Student: The target is an Activator of Hsp90 ATPase homologue 1/2-like C-terminal domain-containing protein from Actinomycetes.

Target sequence: MTTTPSGFFQRRAEGPAVSFQRTFRAPAADVWDAITESDRLARWIGYWTGDPADGHVQFTMNAEGDENMTPARYDIRRCEPPTVLQVHTTDDFGTWDLIAELTEVEGVTTLTLSQIIDDVATIENTGPGWEYYLDRLVAAATGADPELIDFDDYYPAQQAYYLGIQQEVVDAG

Starting nanobody, numbered sequentially along its chain: QVQLVETGGGLVQPGGSLRLSCTASGFEVKFKTMTWYRQAPGKQRELVAVISIFFNRRNYTDSVRGRFTISRDNTKNMVYLQMNSLKPEDTAVYYCNVKKYDSWGQGTQVTVSS

Co-folded model of the target and the binder:
Amino acid sequence: MTTTPSGFFQRRAEGPAVSFQRTFRAPAADVWDAITESDRLARWIGYWTGDPADGHVQFTMNAEGDENMTPARYDIRRCEPPTVLQVHTTDDFGTWDLIAELTEVEGVTTLTLSQIIDDVATIENTGPGWEYYLDRLVAAATGADPELIDFDDYYPAQQAYYLGIQQEVVDAG
Amino acid sequence: QVQLVETGGGLVQPGGSLRLSCTASGFEVKFKTMTWYRQAPGKQRELVAVISIFFNRRNYTDSVRGRFTISRDNTKNMVYLQMNSLKPEDTAVYYCNVKKYDSWGQGTQVTVSS
């Protein structure tokens, strides 16, 4: 579950990206709900409050030790249910530009999550971070317990792999 | 044997600055979520700042946001809390904590008074 990192470098129109894939034997709409409904999202990464119709939400990660602090604002750049979600944080220290894409073929939905890379030095830990959280998503979606997934199994264990991805991004620029 | 040692506290006038340091041993700060807490006299310990290993996230309680900055130096295995524009209500013992092990140092006293 945690022994084989699979994130990859992808050139995108939005910029260089590190992308991650997971598959689900479920319709795209079900996977969409798992990544967009606040109660479903809370099972694996965190929850949001506010009204998405305002173009943004307030997001709290619930596995990072800061749940009782001020939520972060996430701007919704694209939302095309059930296939595309793009969000962007406006925080002064953490710049994320994330794209979630769902494709469904014959009852199998593939989620592709892409992080547009602003600072290549972050890849070393954000790579294992997304492997960890996406495994928690899969656990939540399949009735397993996300809390049994331990980040110590991902980092530094996957560090060398993501330093390799970091070098690919550098070499491409 | 996880150990945390806080230093850098002291007496400072309102508006002043201090930098707290937390020296870690028994683990690498690079690979752990690190936090600062504080405890004022007669009050419960409260969360002040977090630096996560995920996504370069830093977060702060509202009363210190914009005044305090958490950071780490992975080569020295240290975590810092830079405290600017200090107020009397910041007076407390400040503790460094590593979330994974729920391990604490002995704390360092910060006193802000005229």

Tutor: Every structure and binding change here is a computational prediction, not an experimental observation.

Student: What does p.Ile53Leu do? In the binder's CDR2, Ile53 rests against target Phe151, and its backbone hydrogen-bonds to target Asn125.

Tutor: It comes out behind in the prediction. Leucine still reaches Phe151, but the hydrogen bond goes, and binder Asn59 lets go of target Asp66. Moving the side chain's branch point may shift the loop.

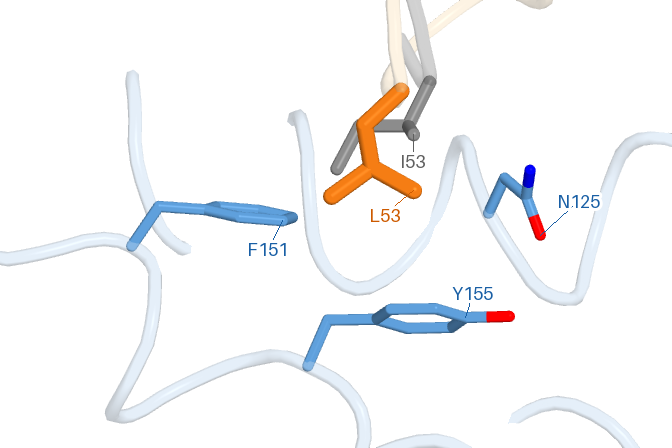
The p.Ile53Leu edit near Asn125 and Phe151, with the old side chain gray, the new one orange and target residues blue. The close-ups each come from a single predicted structure, whose polar contacts are dashed; only those that persist from model to model count as bonds in the text.

Student: And p.Thr33Leu, in CDR1, where threonine only grazes target Glu64?

Tutor: It scores below the parent sequence, still our starting design. Leucine makes fuller contact with Glu64, but binder Val50 and Asn59 both lose target Asp66. Nonpolar bulk may displace this acidic loop.

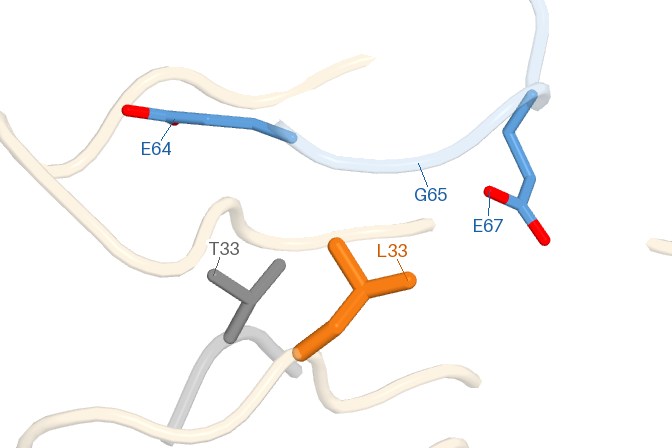
The p.Thr33Leu edit with target Glu64, Gly65 and Glu67.

Student: What about p.Asn56Thr + p.Lys100Arg? Asn56 in CDR2 brushes target Phe93 and Asn125, while Lys100 in CDR3 forms salt bridges with target Asp150 and Asp152.

Tutor: This variant is less likely to bind, by the model. Thr56 stays peripheral, Arg100 bridges only to Asp150, and several CDR2 contacts disappear. Lysine may fit the two aspartates better, though neither edit is tested alone.

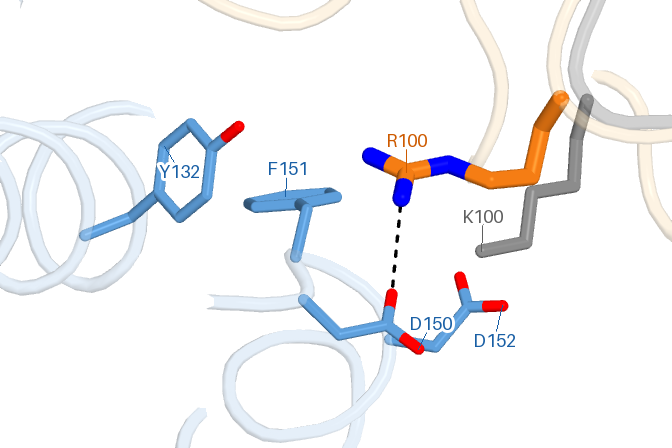
The p.Lys100Arg edit near target Asp150 and Asp152.

Student: Phe55 in CDR2 nestles among target Met61, Trp96, Thr126, Trp130 and Tyr133. How does p.Phe55Leu fare?

Tutor: It is predicted to be harmful. Of those five partners, leucine keeps only Trp96. This largely hydrophobic pocket probably needs the size and flat face of a ring.

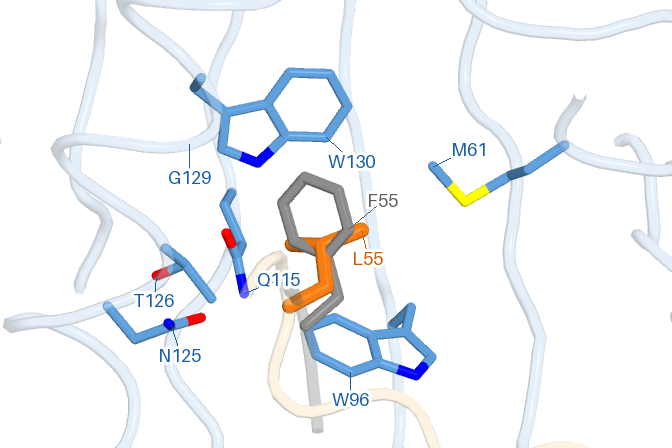
The p.Phe55Leu edit among target Met61, Trp96, Thr126 and Trp130.

Student: And p.Phe31Tyr? That CDR1 ring lies against target Tyr155 and Pro156.

Tutor: It comes out ahead in the prediction and becomes the parent sequence. Tyrosine keeps both contacts, and binder Val50 gains target Gly65, although binder Lys30 loses its salt bridge to target Glu124. The hydroxyl has no clear partner in this variant, so the contacts leave the gain largely unexplained.

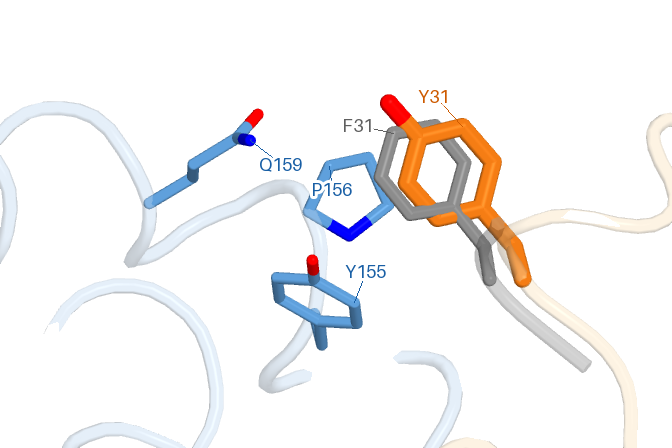
The p.Phe31Tyr edit beside target Tyr155, Pro156 and Gln159.

Student: What happens with p.Ile53Ala, at the residue touching target Phe151 and Asn125?

Tutor: It scores far below the parent sequence. Alanine still meets Phe151, but the backbone hydrogen bonds from binder positions 53 and 55 to Asn125 are lost, as are binder Val50's contacts with target Gly65 and Asp66. Regaining the Lys30 salt bridge does not compensate. CDR2 may sit differently without isoleucine.

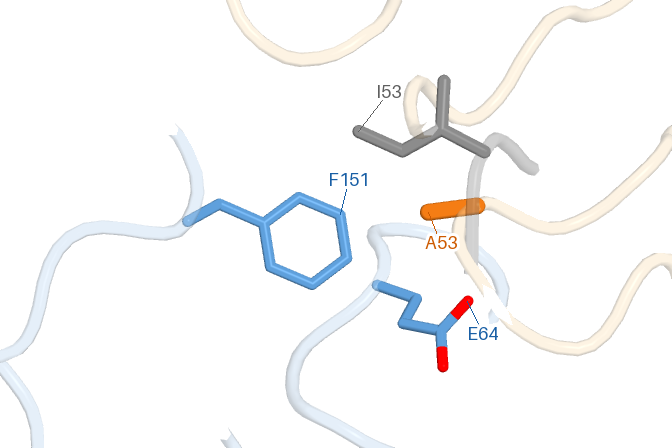
The p.Ile53Ala edit with target Glu64 and Phe151.

Student: Suppose it is paired, as p.Ile53Ala + p.Phe54Ile? The neighboring Phe54 touches target Met61, Glu64, Gly129, Tyr133 and Phe151.

Tutor: The pair scores above the parent sequence, and both edits carry forward. Ile54 contacts Glu64, Tyr132, Tyr133 and Phe151, while binder Tyr31 now hydrogen-bonds to target Gln159. Since alanine alone does poorly, p.Phe54Ile makes the difference in this background. A smaller side chain may let the altered loop settle against the target's aromatic residues.

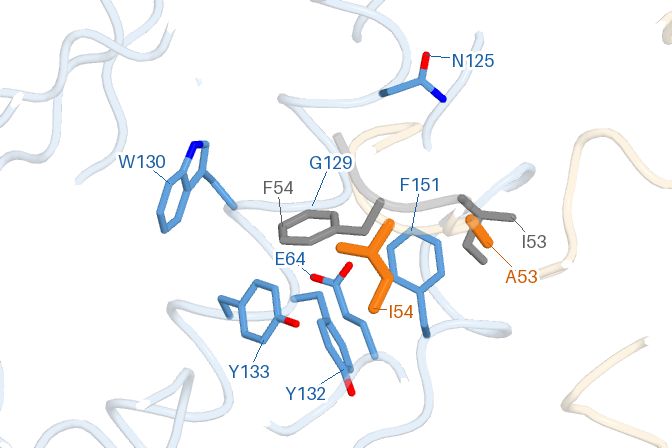
The p.Ile53Ala + p.Phe54Ile edits near target Glu64, Tyr132, Tyr133 and Phe151.

Student: How about p.Tyr31Asn + p.Phe55Lys? Tyr31 engages target Tyr155, Pro156 and Gln159, and Phe55 fills the pocket around target Trp96.

Tutor: The variant is much less likely to bind, by the model, which finds no reliable placement for it. Removing two rings and putting a charge at a hydrophobic site is plausibly costly, but the edits' shares cannot be separated.

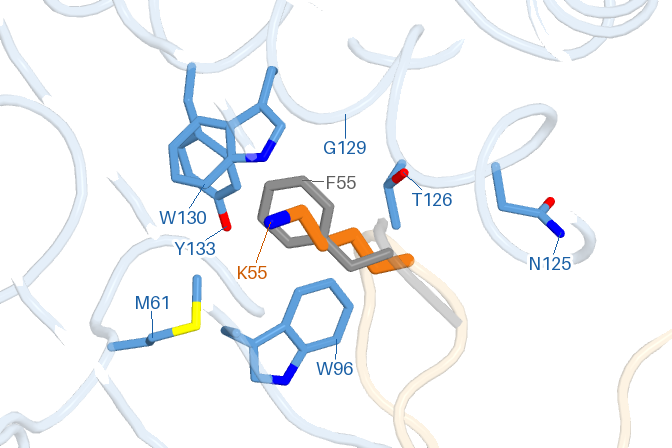
The p.Phe55Lys edit with target Met61, Trp96, Trp130 and Tyr133.

Student: And p.Lys30Glu + p.Arg57Thr? Lys30 in CDR1 pairs with target Glu124. Arg57 in CDR2 leans on target Met61 and forms salt bridges with Glu64 and Asp66.

Tutor: That comes out behind in the prediction. Glu30 puts a negative charge beside Glu124, and Thr57 merely skims target Phe93 and Trp96. Repulsion and the missing salt bridges could both contribute.

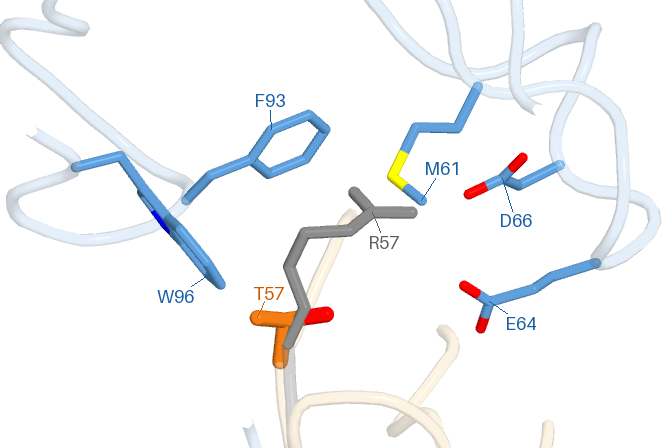
The p.Arg57Thr edit near target Met61, Glu64, Asp66, Phe93 and Trp96.

Student: What does p.Lys100His do to the residue bridging target Asp150 and Asp152?

Tutor: It is predicted to be very harmful. Histidine makes no lasting contact with the target, and binder Lys30, Tyr31 and Ser52 lose polar interactions too. Shorter and mostly uncharged at neutral pH, it probably cannot hold the aspartate pair.

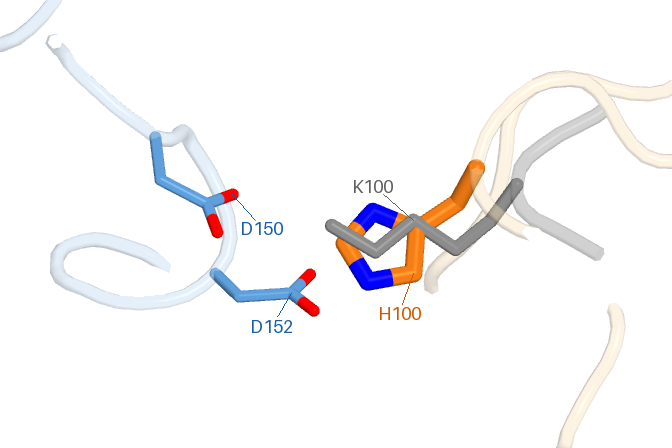
The p.Lys100His edit with target Asp150 and Asp152.

Student: What about p.Lys30Gln + p.Ile54Met? Lys30 has its salt bridge to target Glu124, and Ile54 meets target Glu64, Tyr132, Tyr133 and Phe151.

Tutor: This scores above the parent sequence and replaces it. Gln30 hydrogen-bonds to both Glu124 and target Tyr155, so a positive charge appears unnecessary there. Met54 keeps the same four partners, and its flexibility may improve the fit. Either edit could account for the gain.

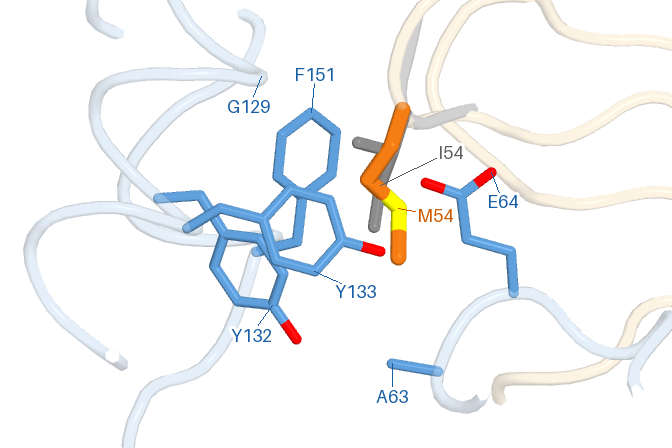
The p.Ile54Met edit among target Glu64, Tyr132, Tyr133 and Phe151.

Student: And p.Tyr31Thr + p.Ser52Asp? Tyr31 lies on target Tyr155, Pro156 and Gln159, while Ser52 in CDR2 hydrogen-bonds to target Glu64.

Tutor: The pair comes out far behind in the prediction. Thr31 retains only Tyr155, and Asp52 loses Glu64, just brushing target Met61. Threonine probably covers too little surface, and aspartate may repel the glutamate that serine held, though their effects are entangled.

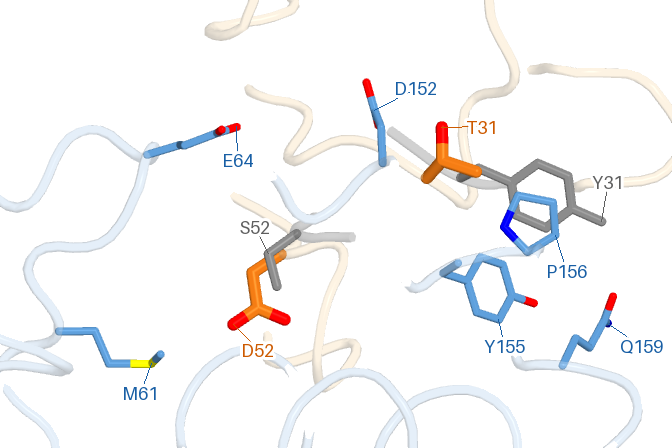
The p.Tyr31Thr + p.Ser52Asp edits near target Glu64, Tyr155, Pro156 and Gln159.

Student: Lys32 in CDR1 forms a salt bridge with target Asp152. What follows from p.Lys32Asp?

Tutor: By the model, binding becomes far less likely, and no dependable arrangement of the complex emerges. The reversal presumably turns attraction into repulsion at this acidic patch.

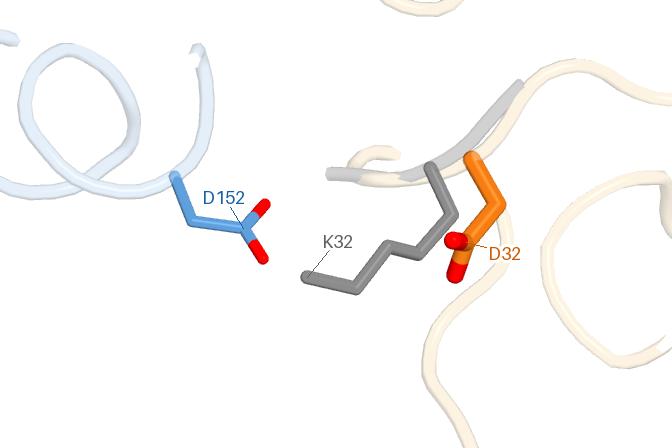
The p.Lys32Asp edit with target Asp152.

Student: And p.Arg57Lys? The arginine now touches target Met61 and Phe93 and bridges to Glu64 and Asp66.

Tutor: It scores below the parent sequence. Lysine keeps Met61 but loses Phe93 and both salt bridges. Charge alone seems insufficient: arginine's longer reach and broad guanidinium group probably let it engage two carboxylates.

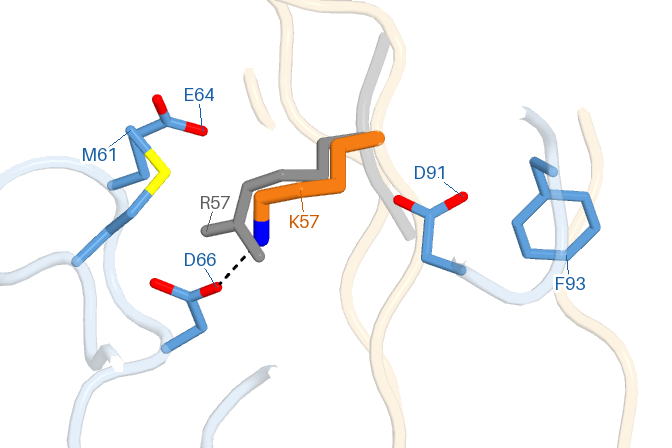
The p.Arg57Lys edit near target Met61, Glu64, Asp66 and Phe93.

Student: How does p.Tyr31Phe + p.Met54Phe do? Tyr31 hydrogen-bonds to target Gln159, and Met54 sits against target Glu64, Tyr132, Tyr133 and Phe151.

Tutor: Restoring these starting residues is predicted to be strongly harmful. Phe31 keeps target Tyr155 and Pro156 but loses Gln159. Phe54 trades Tyr132 for target Met61 and Gly129, and binder Arg57 loses its bridge to Glu64. The missing hydroxyl may matter, and Phe54 beside Ala53 also fared poorly earlier.

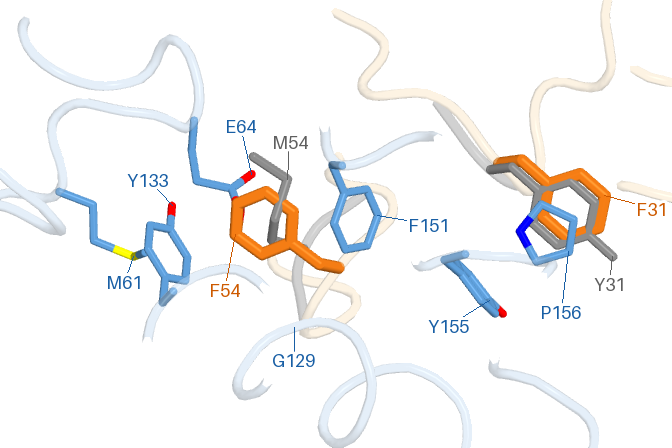
The p.Tyr31Phe + p.Met54Phe edits with target Glu64, Tyr133, Phe151, Tyr155 and Pro156.

Student: What about p.Val50Ile + p.Phe55Lys? Val50 in CDR2 rests on target Asp66 and Met69, and Phe55 occupies the pocket lined by target Trp96 and Trp130.

Tutor: It scores far below the parent sequence, with no trustworthy binding position. Both variants carrying Lys55 end this way, which suggests the pocket rejects a charge. Ile50's own effect remains unknown.

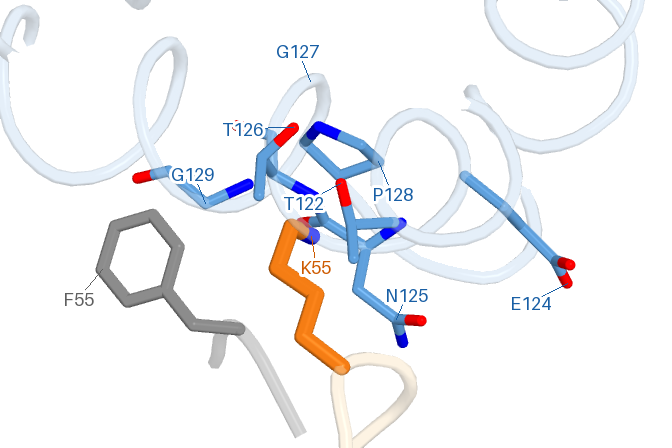
The p.Phe55Lys edit near target Asn125, Thr126 and Gly129, with the variant laid onto the parent sequence's pose.

Student: Which design is best overall?

Tutor: The one carrying p.Lys30Gln + p.Phe31Tyr + p.Ile53Ala + p.Phe54Met. It comes out far ahead of the start in the prediction, with a confidently modelled interface.

Its sequence is: QVQLVETGGGLVQPGGSLRLSCTASGFEVQYKTMTWYRQAPGKQRELVAVISAMFNRRNYTDSVRGRFTISRDNTKNMVYLQMNSLKPEDTAVYYCNVKKYDSWGQGTQVTVSS

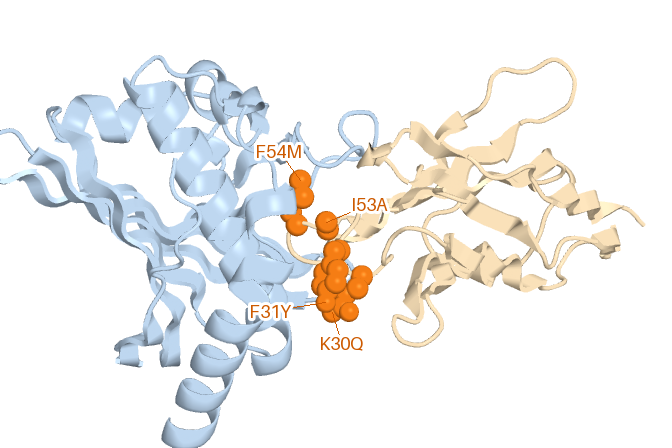
The whole final complex, with the target pale blue, the binder pale orange and side chains that differ from the start as orange spheres.

Student: So what does this target want from a binder?

Tutor: The predictions favor a hydrophobic center with precisely placed polar groups around it. Binder Phe55 fills the target's Trp96 and Trp130 pocket. Beside it, methionine or isoleucine at 54 works with Ala53, and Tyr31 covers target Tyr155 and Pro156 while hydrogen-bonding to Gln159.

For the target's acidic residues, they favor binder Lys32 and Lys100 at the Asp150 and Asp152 patch, Arg57 across Glu64 and Asp66, and neutral hydrogen-bonding side chains, Ser52 and Gln30, at Glu64 and Glu124 respectively.

They disfavor shrinking or charging position 55, leucine at 33 or 53, Ala53 beside Phe54, and swapping Arg57 or Lys100 for seemingly similar residues. Acidic side chains facing the target's carboxylates also look worth avoiding, most clearly at 32, since those at 30 and 52 appear only alongside other edits.